# Reshaping a helical minibinder against an Escherichia coli bactofilin

The target is a bactofilin family protein from Escherichia coli, one of a group of proteins known for assembling into cytoskeletal filaments.

Target sequence: MFKRNKLDNVNLSEGSGVVTESVVCDSVASEQQMNNVQRGTITTIAGGVHIEGNIDSDSEVNIFGTLQGNIQVSGNRVVVMKGGKVNGDIICQDLIVDGDVVGRCTGNLVEIGKNGCISGALCYQSLTVEKGGSFTGEATILTEKT

The binder is a helical miniprotein of 78 residues.

Starting binder sequence: NHKESIYKLFEIFKEIIKNNPLSKEQMEQLFQILFSILMQEGGLSPRLMIRFHDKLEDAEEKEDYIKLLEELKEDVLN

In silico complex, binder last:
Amino acid sequence: MFKRNKLDNVNLSEGSGVVTESVVCDSVASEQQMNNVQRGTITTIAGGVHIEGNIDSDSEVNIFGTLQGNIQVSGNRVVVMKGGKVNGDIICQDLIVDGDVVGRCTGNLVEIGKNGCISGALCYQSLTVEKGGSFTGEATILTEKT
Amino acid sequence: NHKESIYKLFEIFKEIIKNNPLSKEQMEQLFQILFSILMQEGGLSPRLMIRFHDKLEDAEEKEDYIKLLEELKEDVLN
Repeated sequence: MFKRNKLDNVNLSEGSGVVTESVVCDSVASEQQMNNVQRGTITTIAGGVHIEGNIDSDSEVNIFGTLQGNIQVSGNRVVVMKGGKVNGDIICQDLIVDGDVVGRCTGNLVEIGKNGCISGALCYQSLTVEKGGSFTGEATILTEKT
Repeated sequence: NHKESIYKLFEIFKEIIKNNPLSKEQMEQLFQILFSILMQEGGLSPRLMIRFHDKLEDAEEKEDYIKLLEELKEDVLN
């Protein structure tokens, strides 16, 4: 179990009230008593909610509301729904945008849906833009990684 | 079993909608909760979620929302 999660102890950065477990890790995925359950925890920012801050997760993140700040999701997907807005940078494995993003987006697979709009910069291995979706800014292909 | 749990979930949401005078914003929040549960259970894809989220904009009456619940239930269980 590399993906961890909330229990993650760990004593990483938890004691300081700032939660950043960036370095991923290894096998921790201790959720409460659900250690036997393979879980895909999903974080959802509800519509009408406005948050200023950063999201750092190794599980899927879905944005229906508004986020001012950055999203970093290790090895998983970010979905910005219609009506959702992100002002900041997004780093994830798969990105689906059907709302509005202003900032720099990095993902292996990026899809801009028919209501999606990304403005700023985009760095991707594969990009799909549905009819109606739009991107304005600089686009670069992720070509290496060693 | 898993399908039975999903049926019960949809019945609960249908009863909430039938028995409570919810605003449009509250209805949208209720569906967002349902979407979150269904994605965690593995029966809802992002594309299906996006499609039903779009349909919510056109719903106005309780009957519209109940029809959307039934459509979503069929798509998730099949």

The site is a patch of strands and loops. The binder's second helix meets the target's Thr44, Gly47 and Phe64. Its third helix lies against the target's hydrophobic Phe64, Val79, Met81 and Ile96, and the charged Arg77, Lys82, Asp98 and Glu111.

All structures and binding effects here are computed estimates, and none has been tested experimentally. Each variant is built on the running best and compared with it, beginning with the starting design. Changes always refer to the binder.

## 1. p.Gln32Ser

Replacing Gln32 with serine is predicted to impair binding. This second-helix glutamine hydrogen-bonds to the backbone of target Gly47 and rests against target Phe64. The variant cannot be placed reliably on the target, so its contacts are unknown, but serine is probably too short to do both jobs. Gln32 stays.

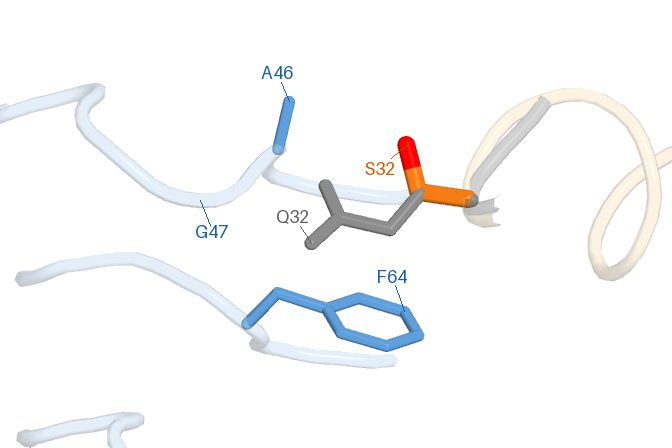
Variant p.Gln32Ser laid onto the earlier pose near target Ala46, Gly47 and Phe64, with the old side chain gray, the new one orange and target residues blue. Each close-up shows one of several predicted models, with close polar atoms joined by dashes; the text counts only contacts that most of the models share.

## 2. p.Glu41Met and p.Asp54Glu

With p.Glu41Met and p.Asp54Glu, the design ranks higher. Position 41, in the second helix, has no consistent target contact before or after. In the third helix, Asp54 forms a salt bridge with target Lys82, whereas Glu54 pairs with target Lys114, and the binder shifts position.

Glutamate carries the same charge one carbon farther out, which may suit that lysine, although the two changes are not tested separately. Both enter the running best.

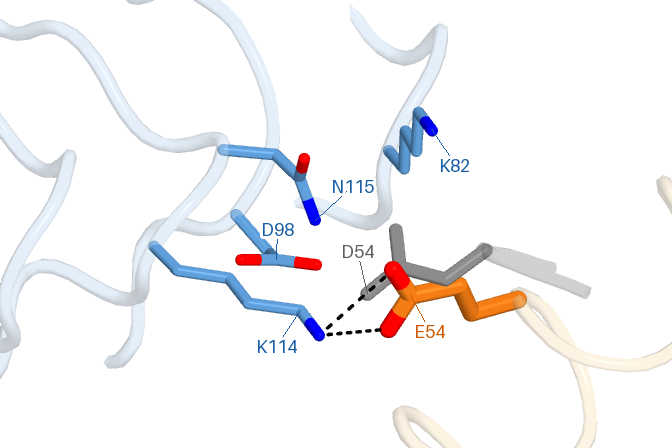
The p.Asp54Glu change with target Lys82, Asp98, Lys114 and Asn115.

## 3. p.Leu30Pro

The p.Leu30Pro variant comes out behind in the prediction. Leu30 has no lasting contact with the target, yet with proline the binder's placement becomes uncertain. Proline lacks the amide hydrogen needed for helical hydrogen bonding, so it may distort the second helix, which carries several contact residues. Leucine is retained.

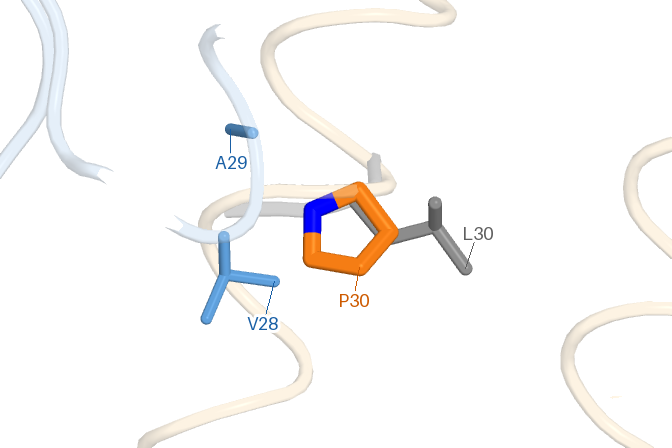
Variant p.Leu30Pro laid onto the earlier pose, with target Val28 and Ala29.

## 4. p.Gln32Asn

Shortening Gln32 to asparagine is predicted to impair binding severely. No dependable pose emerges to replace the one in which glutamine touches target Gly47 and Phe64. Asparagine keeps the amide and loses only one methylene, which suggests that the right polar group is insufficient without the reach to deliver it. The change is dropped.

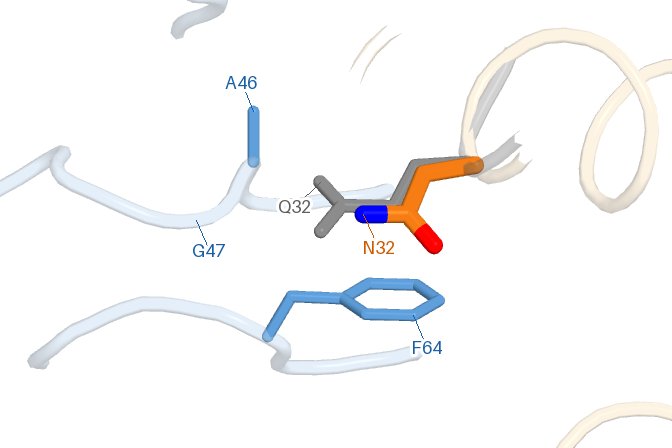
Variant p.Gln32Asn laid onto the earlier pose beside target Ala46, Gly47 and Phe64.

## 5. p.Leu30Val and p.Ser36Asp

Combining p.Leu30Val with p.Ser36Asp ranks far lower, and the modeled complex is unreliable. In the running best, Ser36 on the second helix hydrogen-bonds to target Thr44, while Leu30 makes no regular target contact.

Aspartate may bring a poorly compensated charge into the interface, and β-branched valine favors a helix less than leucine does. Either could contribute, and neither is kept.

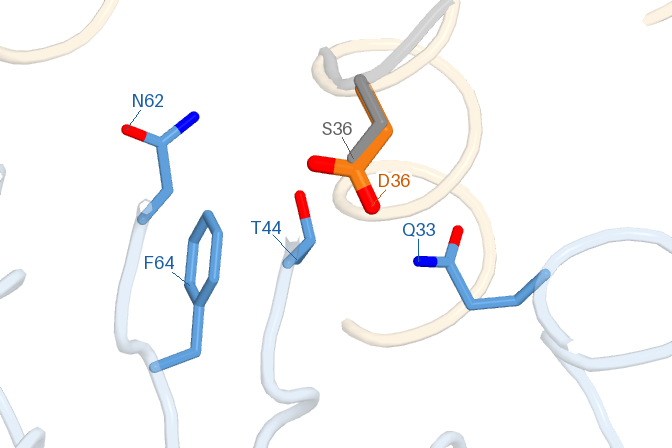
The p.Ser36Asp change laid onto the earlier pose, with target Gln33, Thr44, Asn62 and Phe64.

## 6. p.Ser36Phe

Phenylalanine in place of Ser36 ranks lower. The hydrogen bond to target Thr44 disappears, and the ring only grazes target Ile42 and Thr44. The binder shifts, and its Pro46 gains packing against target Val79. A small hydroxyl apparently serves this spot better than a large ring that finds little to lie against, so serine stays.

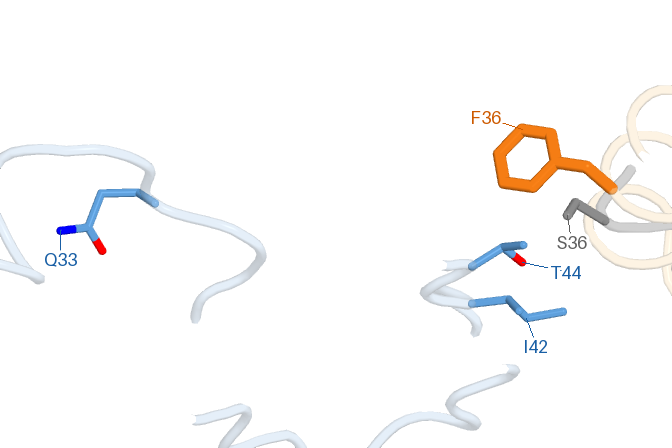
The p.Ser36Phe change near target Gln33, Ile42 and Thr44.

## 7. p.Leu30Phe

Exchanging Leu30 for phenylalanine leaves predicted binding about the same. The pose moves, but neither residue engages the target consistently. Set beside the proline result, this suggests that position 30 accepts another large hydrophobic residue provided the helix is preserved. The running best keeps leucine.

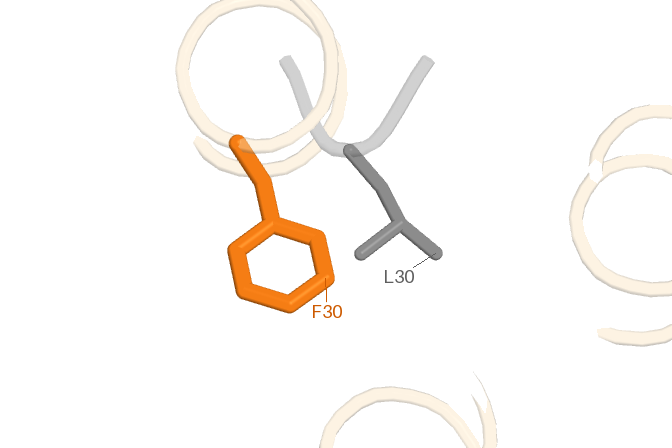
The p.Leu30Phe change, with no target residue close enough to be drawn.

## 8. p.Gln40Glu

The p.Gln40Glu change is predicted to improve binding. Gln40, late in the second helix, rests against target Thr41 and Ile42. Glu40 extends that packing to target Gly40, hydrogen-bonds to the backbone of target Ile42, and makes a main-chain hydrogen bond with target Gly40.

The pose also shifts, bringing binder Met41, Ser45 and Pro46 into contact with target Arg39, Asn35 and Met34, respectively. A carboxylate is a good acceptor for backbone NH groups, which may explain the closer fit. Glu40 joins the running best.

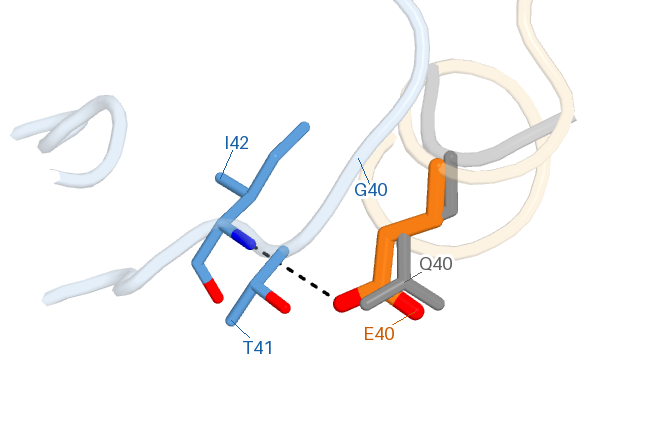
The p.Gln40Glu change with target Gly40, Thr41 and Ile42, the old binder laid onto the new pose.

## 9. p.Gln29Ile and p.Leu44Phe

Together, p.Gln29Ile and p.Leu44Phe come out behind in the prediction. Position 29, in the second helix, only brushes target Gly47 with either residue. The loop residue Leu44 lightly touches target Val37, while Phe44 finds no stable partner.

Elsewhere, binder Pro46 and Met49 gain packing on target Val79, and binder Arg47 pairs with target Glu111. However, the contacts with target Met34, Asn35 and Arg39 from variant 8 are lost, which may outweigh those gains. Both changes are discarded.

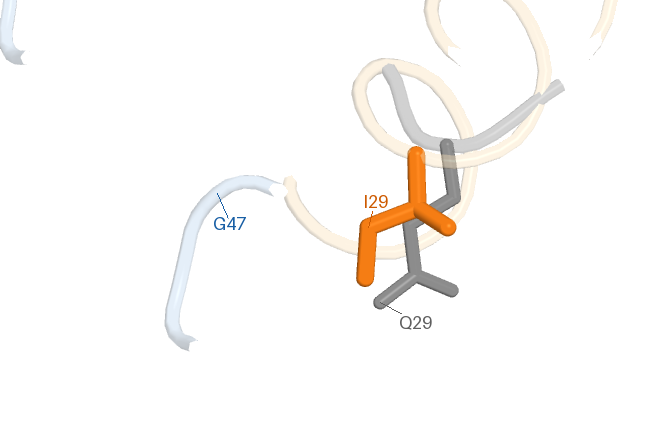
The p.Gln29Ile change beside target Gly47.

## 10. p.His2Tyr, p.Gln32Leu and p.Pro46Leu

A variant carrying p.His2Tyr, p.Gln32Leu and p.Pro46Leu ranks far lower and has no trustworthy placement. In the running best, first-helix His2 skims target Arg39, and Pro46, at the start of the third helix, sits against target Met34, Arg77 and Ile96.

Leucine's side chain cannot reproduce the hydrogen bond from Gln32 to target Gly47. That is a plausible cause, though the other changes may contribute. None is carried forward.

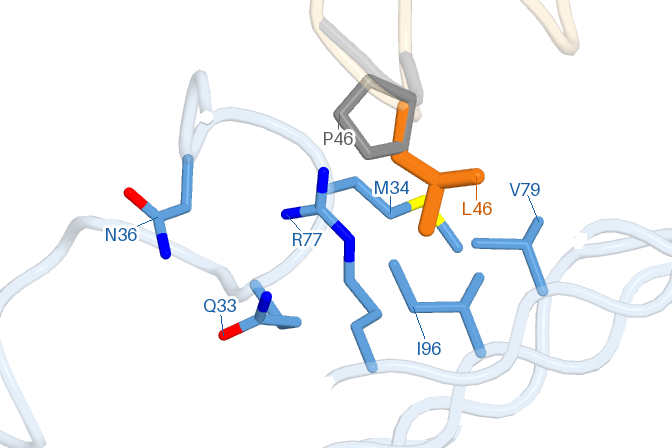
The p.Pro46Leu change laid onto the earlier pose among target Gln33, Met34, Asn36, Arg77, Val79 and Ile96.

## 11. p.Phe35Tyr, p.Glu40Asp and p.Glu54Tyr

Introducing p.Phe35Tyr, p.Glu40Asp and p.Glu54Tyr is predicted to impair binding greatly, leaving the pose unresolved. Tyr35 adds a hydroxyl to the second-helix ring that lies against target Phe64. Asp40 shortens the side chain that meets target Gly40, Thr41 and Ile42. Tyr54 removes a charge that now pairs with target Lys82 and Lys114.

Each could plausibly do harm, and their effects cannot be separated. The running best stands.

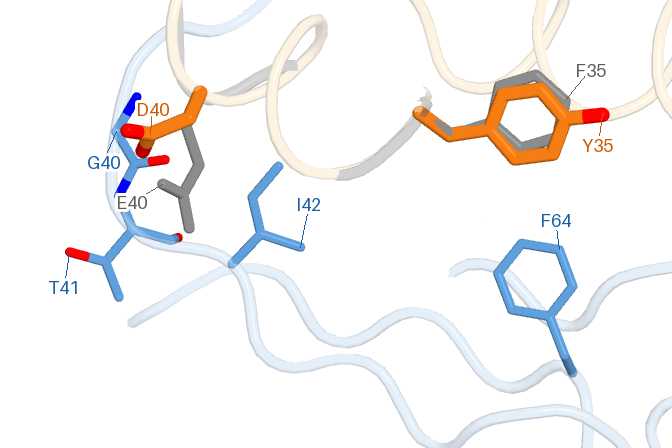
The p.Glu40Asp and p.Phe35Tyr changes laid onto the earlier pose, with target Gly40, Thr41, Ile42 and Phe64.

## 12. p.Pro46Val

Valine at position 46 comes out ahead in the prediction. It keeps proline's packing against target Met34, Arg77 and Ile96, adds target Val79, and forms a main-chain hydrogen bond with Met34. Binder Glu54 meanwhile loses its salt bridge to target Lys82.

Valine's compact branches probably fit this largely hydrophobic patch well, and unlike proline it has a backbone NH to donate. Val46 is adopted.

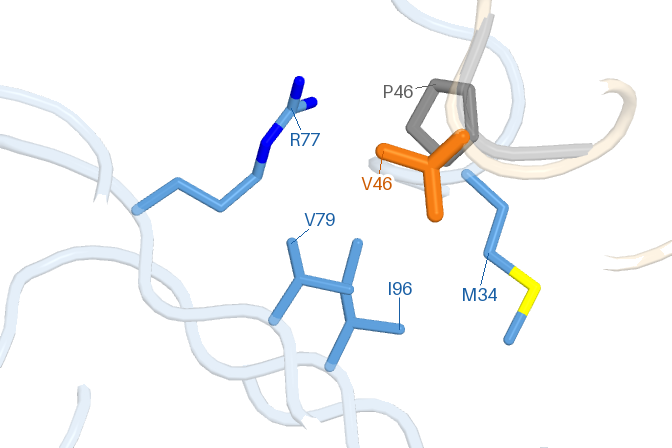
The p.Pro46Val change with target Met34, Arg77, Val79 and Ile96, the old binder laid onto the new pose.

## 13. p.Glu40Tyr

Swapping Glu40 for tyrosine is predicted to impair binding. Tyrosine still touches target Gly40, but gives up the packing on target Thr41 and Ile42 and the hydrogen bonds to the target backbone. The bulky ring seems a poor substitute for a slender acceptor, and Glu40 remains.

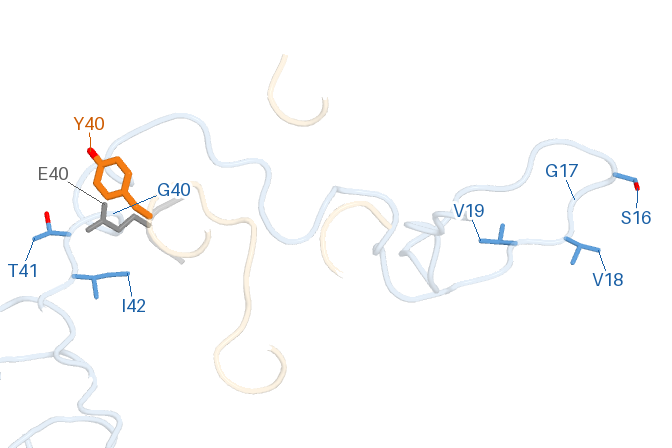
The p.Glu40Tyr change with target Ser16 to Val19 and Gly40 to Ile42.

## 14. p.Gln32Glu, p.Glu40Gln and p.His53Trp

With p.Gln32Glu, p.Glu40Gln and p.His53Trp, the design ranks lower. Glu32 preserves the contacts with target Gly47 and Phe64 and adds packing on target Ala46. In the third helix, Trp53 matches histidine, lying against target Phe64, Met81 and Lys82 and hydrogen-bonding to the Lys82 backbone.

Gln40, however, retains only its packing on target Ile42, and binder Ser36 loses its bond to target Thr44. Reversing the gain of variant 8 is the likeliest explanation, though it is not isolated here. The set is not kept.

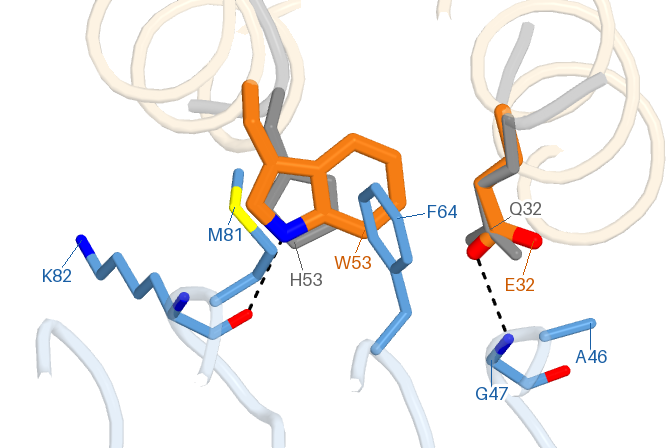
The p.His53Trp and p.Gln32Glu changes with target Ala46, Gly47, Phe64, Met81 and Lys82.

## 15. p.Gln32Phe

The p.Gln32Phe variant falls far behind in the prediction, with no credible docking arrangement. An aromatic ring might seem a natural partner for target Phe64, but it cannot supply glutamine's hydrogen bond to target Gly47 and may crowd that loop. Position 32 appears to need both length and a polar tip. The running best is unchanged.

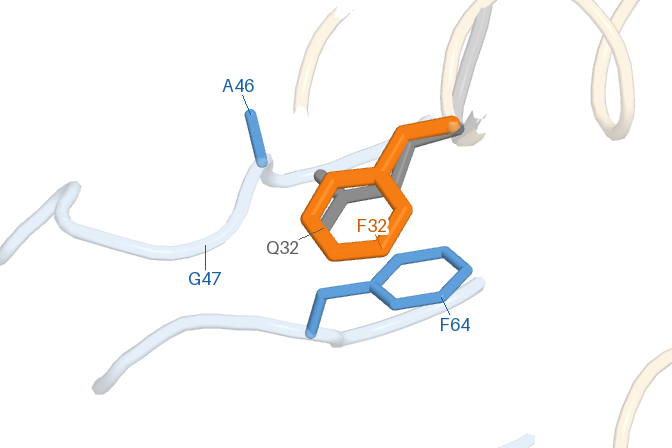
Variant p.Gln32Phe laid onto the earlier pose next to target Ala46, Gly47 and Phe64.

## 16. p.Glu40Asn

Asparagine at position 40 ranks far lower than glutamate. Asn40 still touches target Ile42 and hydrogen-bonds to its backbone, but loses target Gly40 and Thr41. As the pose shifts, binder Arg47 loses a salt bridge with target Glu130, and binder Ile50 leaves target Asp98.

The shorter, neutral side chain may hold its bond only at the cost of displacing the third helix. Glutamate stays.

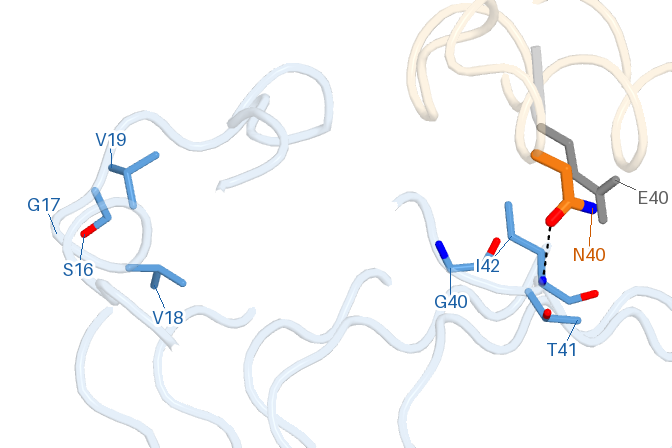
The p.Glu40Asn change with target Ser16 to Val19 and Gly40 to Ile42.

## 17. p.Glu25Gln, p.Gln29Asn and p.Gln32Glu

The combination of p.Glu25Gln, p.Gln29Asn and p.Gln32Glu is predicted to improve binding. All three lie along the second helix, facing the loop around target Gly47. Glu25 makes only glancing contact with target Gly47 and Gly48, whereas Gln25 hydrogen-bonds to the Gly47 backbone. Asn29 keeps the bond to that backbone that Gln29 has by now formed. Glu32 also keeps its bond and its packing on target Phe64, while adding target Ala46.

Glycine leaves its backbone accessible, which probably suits this row of polar side chains. No single change can be credited, and all three enter the running best.

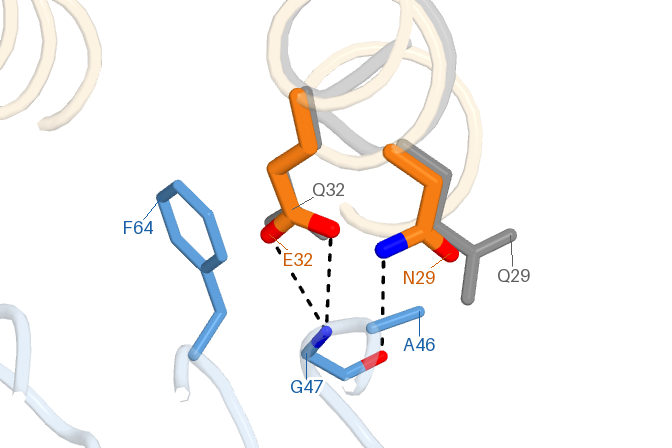
The p.Gln32Glu and p.Gln29Asn changes beside target Ala46, Gly47 and Phe64.

## 18. p.Glu74Lys

Reversing a charge with p.Glu74Lys makes no appreciable difference to the ranking. Position 74 lies in the fourth helix, and neither residue holds a contact with the target, which probably explains the indifference. Glu74 is retained.

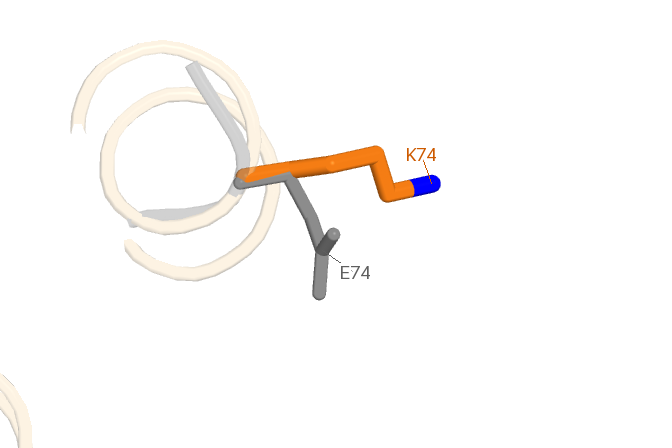
The p.Glu74Lys change, with the old binder laid onto the new pose and no target residue near enough to draw.

## 19. p.Leu22Tyr, p.Met39Gln and p.Asp64Glu

The variant with p.Leu22Tyr, p.Met39Gln and p.Asp64Glu comes out level in the prediction. Position 22, in a loop, and position 64, in the fourth helix, have no persistent target contacts before or after. In the second helix, Gln39 keeps methionine's packing on target Ile42 and adds hydrogen bonds to target Glu60 and Asn62.

The contacts do not explain the lack of gain, though new hydrogen bonds can merely replace those made with water. These changes are not adopted.

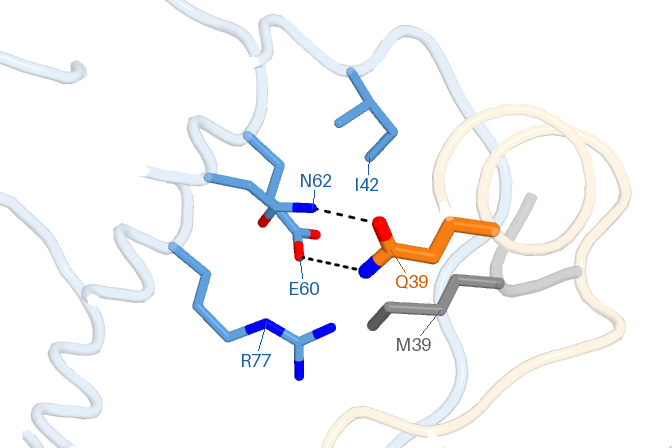
The p.Met39Gln change with target Ile42, Glu60, Asn62 and Arg77.

## The resulting design

The best design overall is variant 17, which ranks far higher than the start and has a confidently modeled interface. It carries p.Glu25Gln, p.Gln29Asn, p.Gln32Glu, p.Gln40Glu, p.Glu41Met, p.Pro46Val and p.Asp54Glu.

Final binder sequence: NHKESIYKLFEIFKEIIKNNPLSKQQMENLFEILFSILMEMGGLSVRLMIRFHEKLEDAEEKEDYIKLLEELKEDVLN

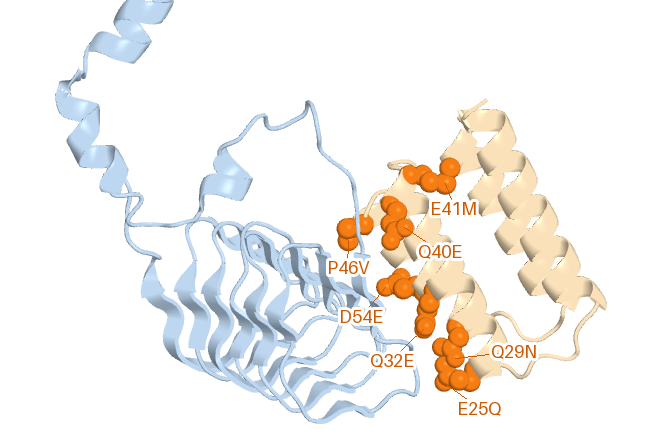
The whole final complex, with the target pale blue, the binder pale orange and side chains that differ from the start as orange spheres.

## What this target wants from a binder

Along the binder's second helix, the predictions favor polar side chains that reach exposed target backbone. Gln25, Asn29 and Glu32 converge on target Gly47, and position 32 works with glutamine or glutamate, both long enough to lie against target Phe64 as well. Glutamate is the preferred residue at position 40, beside target Gly40, Thr41 and Ile42. Between them, small Ser36 bonds to target Thr44, while Phe35 and Met39 cover target Phe64 and Ile42.

On the third helix, the models favor compact, hydrophobic Val46 against target Val79 and Ile96. Its main-chain bond to target Met34, like that of Glu40 to target Gly40, is not seen in the final model. Binder Met49, Ile50 and His53 cover target Met81, with His53 also bonding to the backbone of target Lys82. Binder Arg47, Glu54 and Glu57 pair with target Glu130, Lys114 and Lys82, respectively, and Glu54 also bonds to target Asn115 despite lying near the like-charged Asp98. Most of these third-helix positions are not varied alone, so their roles are inferred from contacts.

The predictions argue against shorter or aromatic residues at binder positions 32 and 40, a bulky ring at 36, and proline at 30 within the second helix. They give little reason to expect stronger binding from changes such as p.Leu30Phe or p.Glu74Lys, which make no contact with the target.